# Designing a minibinder against a FAS1-like dehydratase domain

The target was a FAS1-like dehydratase domain-containing protein.

Target sequence: MAQAQAFETDFWKDENLRKVWDEIVPGEPRKTIPYLLTKEAIALLCKAVGETNPLYLDEAYAKTTPWGGIIAPPSIHILLMFACTEADDWMRSPGTVNAGQSWSYNKPARPGDTITLQARALDKFIKRERLFVVHDNVFFNQHGDVICSGRGQTIRPM

Starting binder: MIKIIFRLPDGDELEFEMSNEEYKLYEKLAYLIIAQGNAELAEKLRKRNPRFDEYVEEVKKII

A model of the two together, with the target as the first chain:
């Protein structure tokens, strides 16, 4: 019942849902969208989730820390995943469930960074009538520095 | 609950648990940000997700 309601638009009906799945090729980079990260976006995230640490919000305070300025909170990658993907990306398929993530953190994202994403499926398979995608993601800043890299798994009903 | 593991540069690991509802909040927040800064993507998303505008308004009420 809940899964049927997730397919309310014509785009996500069987033809496109299956096409999006069929077009996943493990190992191939997926199309992504650069995103300009702003102080305002960081503040919106913090307000939405109840984060009040001045390291993320107060320029004067952040300047006194070893970071030398505002940085994005660690969970920013979740926002970036959605901001950097196309509208027809399989991660947006109705009924998609996140089944866990593991991330290696290298460098903070900062206001003014242009974030790019390299995204690919490492594997896809069907198990117990569910569609699984194991995905690999690397976020970069405008200098080519790795911000973080991660692997996760998503599950979608067939 | 969604388990998210962060591995820090010094080798330490941080483990977070997040509800599906909390994770969905990030998607809704991204819709607001996209609506404000990427009109082309916003229009495509609006066509594909009939609750797009509803989600944007939900986030606006929180912030």
């Amino acid at each position: 019942m809940a899964q049927a309601q997730a397919f309310e638009t014509d785009f996500w009906k069987d033809e496109n849902l299956r096409k999006v799945w069929d077009e996943i090729v493990p190992g191939e980079p997926r199309k992504t969208i650069p995103y300009l990260l702003t102080k305002e976006a960081i503040a919106l995230l913090c307000k939405a989730v109840g984060e009040t640490n001045p390291l993320y919000l107060d320029e004067a305070y952040a300047k006194t820390t070893p970071w030398g300025g505002i940085i994005a909170p660690p969970s920013i990658h979740i926002l970036l995943m959605f901001a950097c993907t196309e509208a027809d990306d399989w991660m947006r398929s109705p009924g998609t469930v996140n089944a866990g993530q593991s991330w290696s953190y290298n460098k903070p994202a900062r206001p003014g960074d242009t974030i790019t994403l390299q995204a690919r499926a490492l594997d896809k398979f069907i198990k117990r009538e569910r569609l699984f995608v194991v995905h690999d993601n690397v976020f970069f800043n405008q200098h080519g520095d790795v911000i973080c890299s991660g692997r996760g798994q998503t599950i979608r009903p067939m | 609950m969604i388990k998210i593991i962060f591995r820090l540069p010094d080798g330490d690991e941080l483990e977070f648990e997040m509800s599906n509802e909390e994770y969905k909040l990030y998607e809704k927040l991204a819709y607001l940000i996209i609506a404000q800064g990427n009109a082309e993507l916003a229009e495509k998303l609006r066509k594909r997700n009939p609750r797009f505008d509803e989600y944007v308004e939900e986030v606006k009420k929180i912030i």

Every structure and every effect on binding described here was computed, with nothing measured in an experiment.

1. The first mutant, R7T with I63Y, ranked about level with the starting design, which remained the parent sequence. Thr7 lost arginine's hydrogen bond to target Ser102 but kept the backbone bonds pairing the binder's first strand with target Trp103 and Tyr105. At the binder's tail, Tyr63 packed only against target Leu44 while keeping its backbone bond to target Lys47.

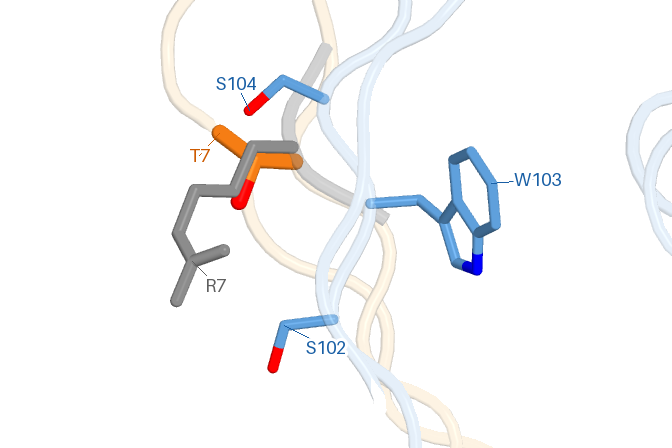
R7T beside target Ser102, Trp103 and Ser104, with the old side chain gray, the new one orange and target residues blue. Only one of the repeated predictions is pictured each time, with dashes for its possible hydrogen bonds; the text follows the consensus of the predictions, so the two can differ.

2. Y23L, I34R and I63W together ranked far worse. In the parent sequence, Tyr23 lay against target Ile78 and Phe82 and hydrogen-bonded to target Asn98 and Gln101, while Ile34 grazed target Arg92. An arginine there might have been repelled, but the mutant could not be placed reliably, so the cause remained uncertain.

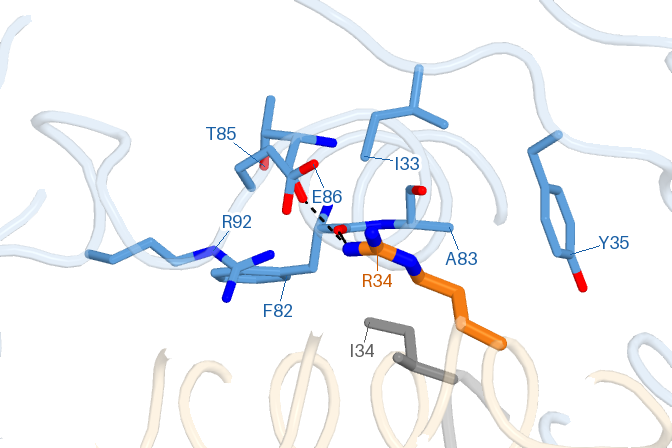
I34R near target Phe82, Ala83 and Arg92.

3. Y23T with L25F left predicted binding essentially unchanged, and neither was kept. Thr23 gave up tyrosine's packing and hydrogen bonds and only brushed target Asn98, while Phe25 rested on target Ala48 as leucine had. Tyrosine therefore seemed dispensable at position 23, unless the new phenylalanine compensated.

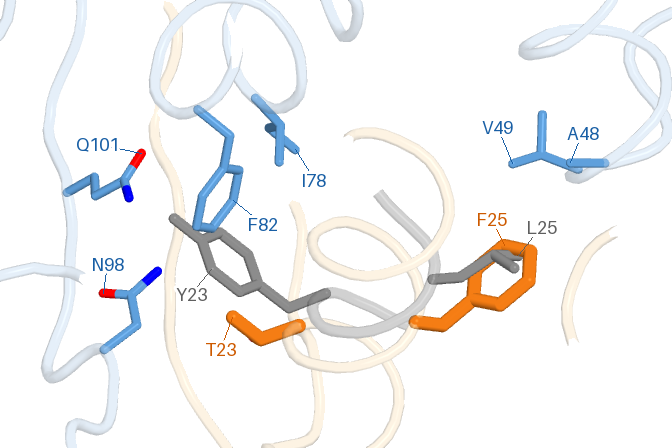
Y23T and L25F with target Ala48, Ile78, Phe82 and Asn98.

4. N20Y plus P50L was expected to hurt greatly. Binder Asn20 had sat just within reach of target Asn98, and Pro50 had packed against target Thr9. No dependable model of the mutant complex emerged, leaving crowding by tyrosine or a loosened loop as guesses.

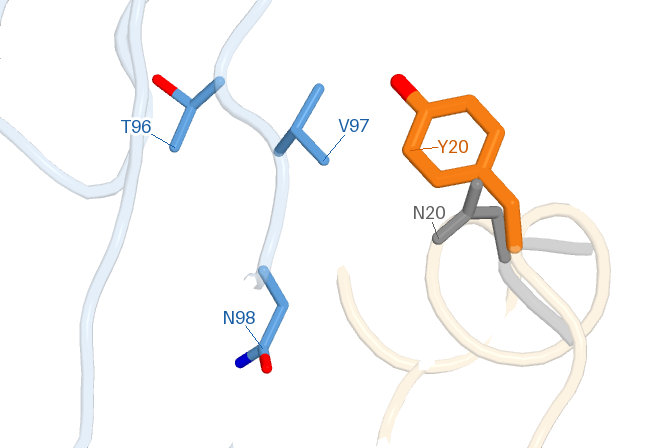
N20Y laid onto the parent's pose, near target Thr96, Val97 and Asn98.

5. F16L with R48T was predicted to bind more tightly and became the parent sequence. Thr48 kept arginine's packing against target Phe11 and Ala87, and added hydrogen bonds from its own backbone to target Trp12 and to the backbone of target Ala87. A short polar side chain may have let the second helix settle closer. Position 16 had no lasting target contact before or after, though it could have contributed through the binder's fold.

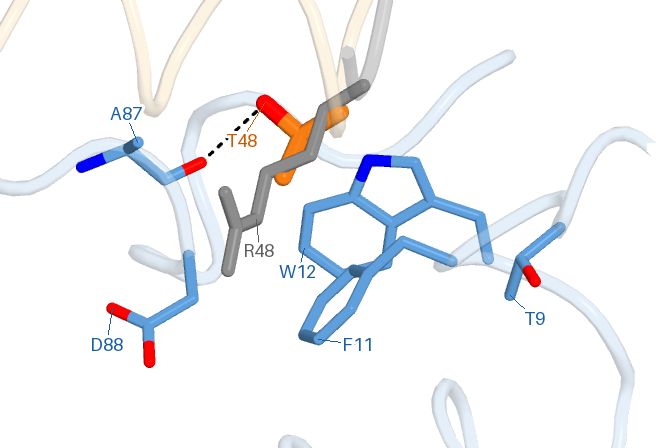
R48T among target Phe11, Trp12 and Ala87.

6. F6I, L41F and I63V ranked better, and all three were carried forward. Ile6 stayed against target Pro74 and His77 and traded target Trp103 for Tyr105. Phe41 covered target Ile33 and Ala87 but lost Glu86, and Val63 added target Ala48. Binder Tyr31 also gained a hydrogen bond to target Arg92. A better hydrophobic fit was plausible, but no single substitution could take the credit.

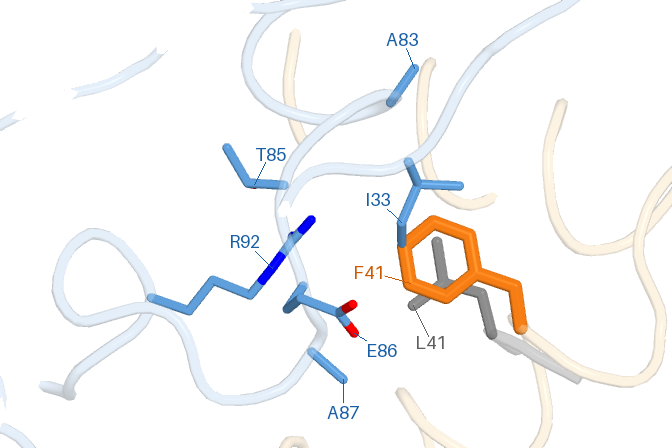
L41F beside target Ile33, Glu86 and Ala87.

7. L8F, Y26I and I33L made little difference to the ranking, so the parent sequence stood. Ile26 lost tyrosine's hydrogen bond to target Ser75 but still met the hydrophobic patch of target Leu45, Val49, Ile78 and Leu79. Phe8 gained packing against target Pro74 and Tyr105, while Leu33 let go of target Tyr35. Gains and losses may have cancelled.

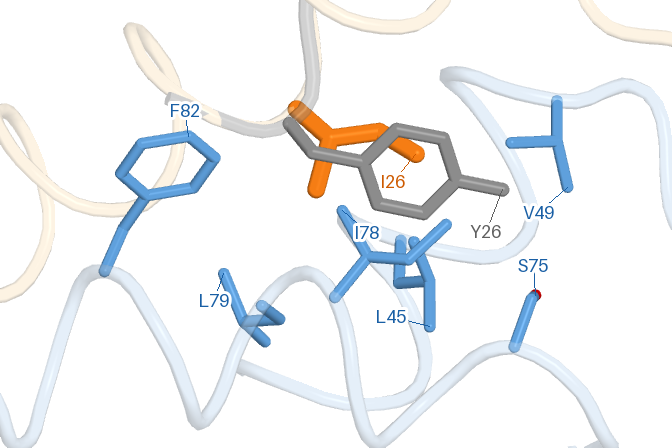
Y26I with target Leu45, Val49, Ser75 and Ile78.

8. The mutant carrying R7K, E27K and Y31I was predicted to bind much more weakly. Lys7 preserved the strand pairing and Lys27 still leaned on target Phe82, but Ile31 lost the hydrogen bond to target Arg92. These contacts hardly explained so large a drop. Reversing the charge at 27 or removing the ring at 31 may have mattered in other ways.

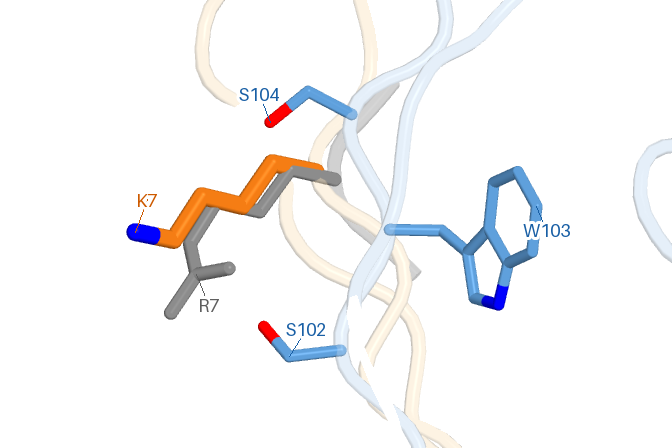
R7K alongside target Ser102, Trp103 and Ser104.

9. L8Y with Y26I ranked on a par with the parent sequence and was not retained. Tyr8 packed against target Tyr105, which leucine had only skimmed, but neighboring binder Pro9 lost target Tyr105 and Asn106. Ile26 again covered the hydrophobic patch without bonding to target Ser75.

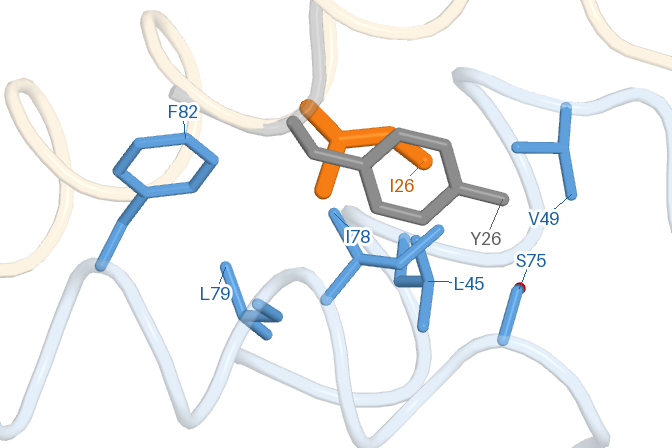
Y26I facing target Ser75, Ile78 and Leu79.

10. R7K with Y26I was expected to neither help nor hurt, and the parent sequence stayed. Lys7 lost its packing against target Ser104 but kept the backbone bonds, and Ile26 behaved as before. Binder Tyr31 also lost its bond to target Arg92, suggesting that neither this loss nor R7K alone accounted for the fall in mutant 8.

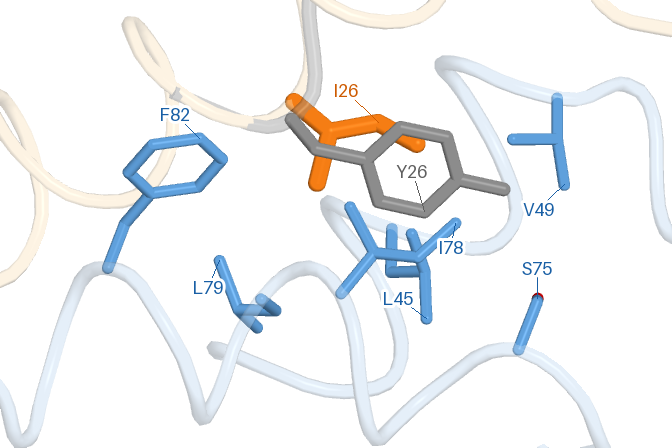
Y26I near target Leu45, Val49 and Ser75.

11. K3N, E27V and L29V ranked worse. The binder shifted, and its strand pairing slipped: Asn3 now reached target Trp103, while Met1 gained a backbone bond to target Gln101 and Ile5 lost one. Val27 stayed on target Phe82, but the shorter Val29 exchanged target Leu44 and Leu79 for Ala48. Valine suits helices poorly, so two together may also have strained the first helix.

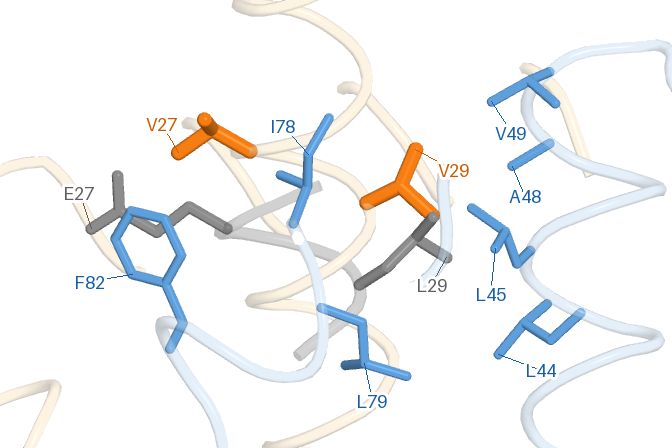
L29V and E27V with target Leu44, Leu45, Leu79 and Phe82.

12. Weaker binding was predicted for I6V, Y23I and L29M. Val6, one carbon smaller, no longer reached target Pro74 or His77. Ile23 lost target Asn98 and the bond to Gln101, and Met29 swapped target Leu79 for Ala48. Since threonine had been tolerated at 23, positions 6 and 29 were the likelier causes.

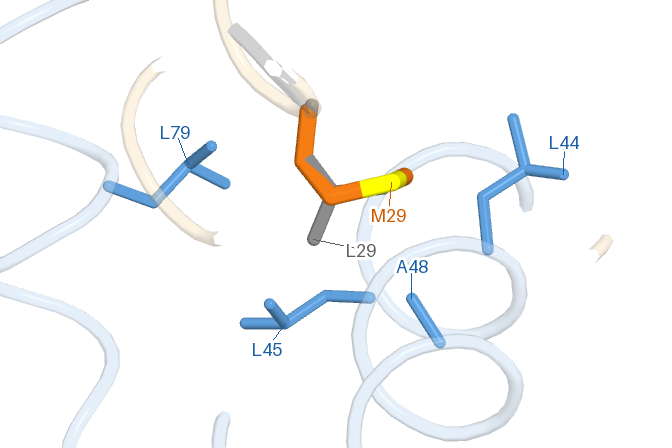
L29M among target Leu44, Leu45, Ala48 and Leu79.

13. I4S, R7K and P50I were expected to hurt. Ile4 had packed against target Ile78 and Gln101, whereas the small, polar Ser4 made only glancing contact with the latter. Lys7 kept arginine's contacts, and Ile50 scarcely met target Thr9. Lost hydrophobic packing at position 4 was a reasonable explanation, though removing the loop proline might have added to it.

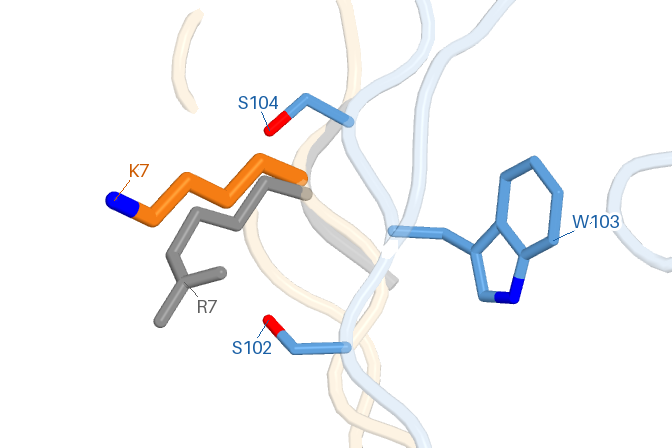
R7K next to target Ser102, Trp103 and Ser104.

14. K47N with T48Y ranked about the same and was not adopted. Asn47 stayed at the fringe of the interface. Tyr48 lost threonine's hydrogen bonds but packed against target Phe11, Ala87 and Asp88, and binder Lys44 gained a salt bridge with target Glu86, perhaps making up the difference.

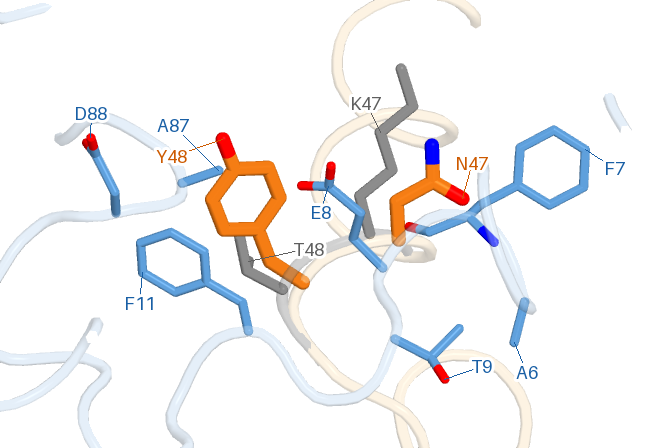
T48Y and K47N near target Thr9, Phe11, Ala87 and Asp88.

15. I4Y, M18F and Y26M ranked far below the parent sequence. Yet Tyr4 added packing against target His77 and Trp103 and hydrogen bonds to target Asn98 and Gln101. Phe18 remained on target Ile78, and Met26 traded target Ser75 and Leu79 for Phe82. The contacts did not account for the drop, although two new rings around target Ile78 may have been too bulky.

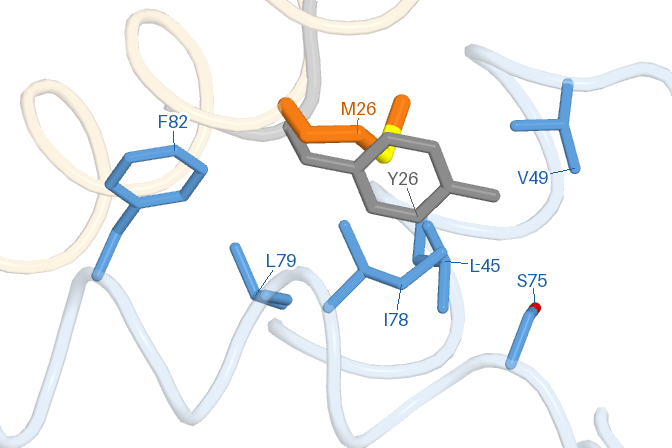
Y26M with target Ser75, Ile78, Leu79 and Phe82.

16. With N20L, L45K and I62V, binding was predicted to be far weaker. Binder Leu45 had packed against target Ala87 and Arg92, but lysine instead put a positive charge beside that arginine, making repulsion a plausible contributor. Leu20 and Val62 lost their predecessors' faint contacts, and binder Thr48 lost its bond to target Trp12.

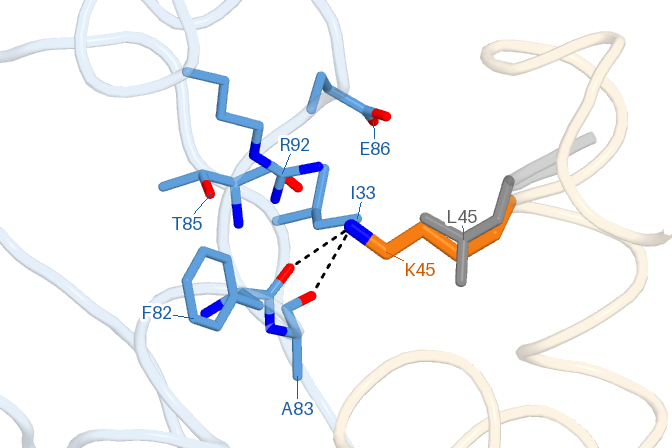
L45K near target Glu86 and Arg92, with the old binder laid onto the new pose.

17. I5K, Y26I and F41R left the ranking roughly where it was and did not replace the parent sequence. Lys5 kept the strand pairing and packed against target Ser102, while Ile26 held the hydrophobic patch. Arg41 brought a positive charge near target Arg92 but also hydrogen-bonded to the backbone of target Ala83 and Thr85, possibly offsetting the repulsion.

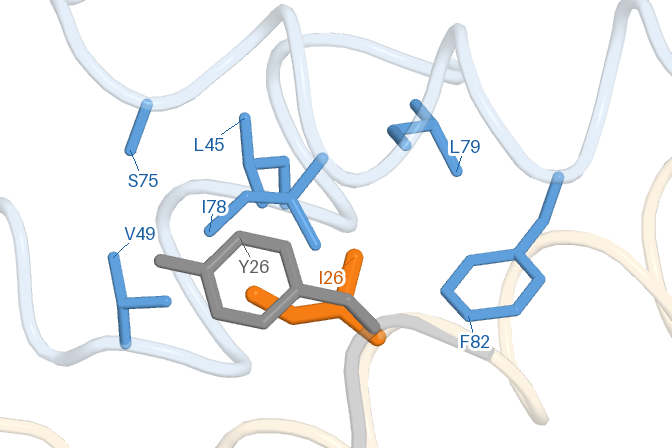
Y26I beside target Leu45, Val49, Ile78 and Leu79.

The best design was mutant 6, which carried F6I, F16L, L41F, R48T and I63V. It ranked far better than the start, and its interface was predicted with confidence.

Final binder: MIKIIIRLPDGDELELEMSNEEYKLYEKLAYLIIAQGNAEFAEKLRKTNPRFDEYVEEVKKIV

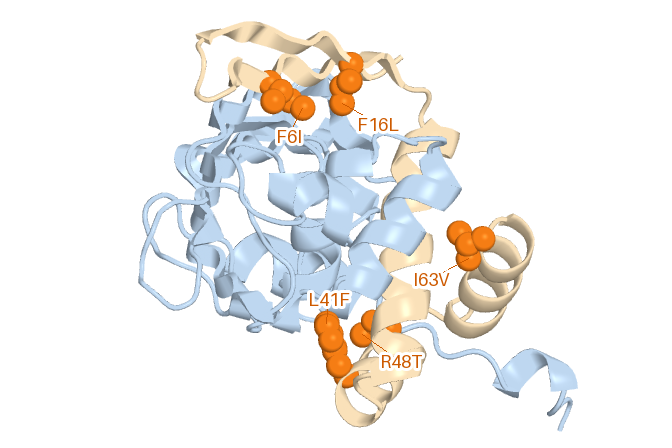
The final complex, with the target pale blue, the binder pale orange and side chains that differ from the start as orange spheres.

The predictions favored a binder whose residues 3, 5 and 7 paired through the backbone with target Gln101, Trp103 and Tyr105. Side chains at 5 and 7 could vary, while isoleucine suited 4 and 6, facing target Pro74, His77 and Ile78. On the first helix, they favored a hydrophobic residue at 26, with tyrosine's hydroxyl optional, and leucine at 29, both against target Leu45 and Leu79. On the second helix, the best arrangement had Phe41, Leu45 and a hydrogen-bonding Thr48 around target Ala87, while Val63 at the tail met target Leu44, Lys47 and Ala48.

Because substitutions always came in groups, the warnings are inferences. The predictions disfavored mutants with serine or tyrosine at binder position 4, valine at 6, or lysine at 45 beside target Arg92. Every mutant that replaced binder Asn20, Glu27, Leu29 or Pro50 also ranked worse.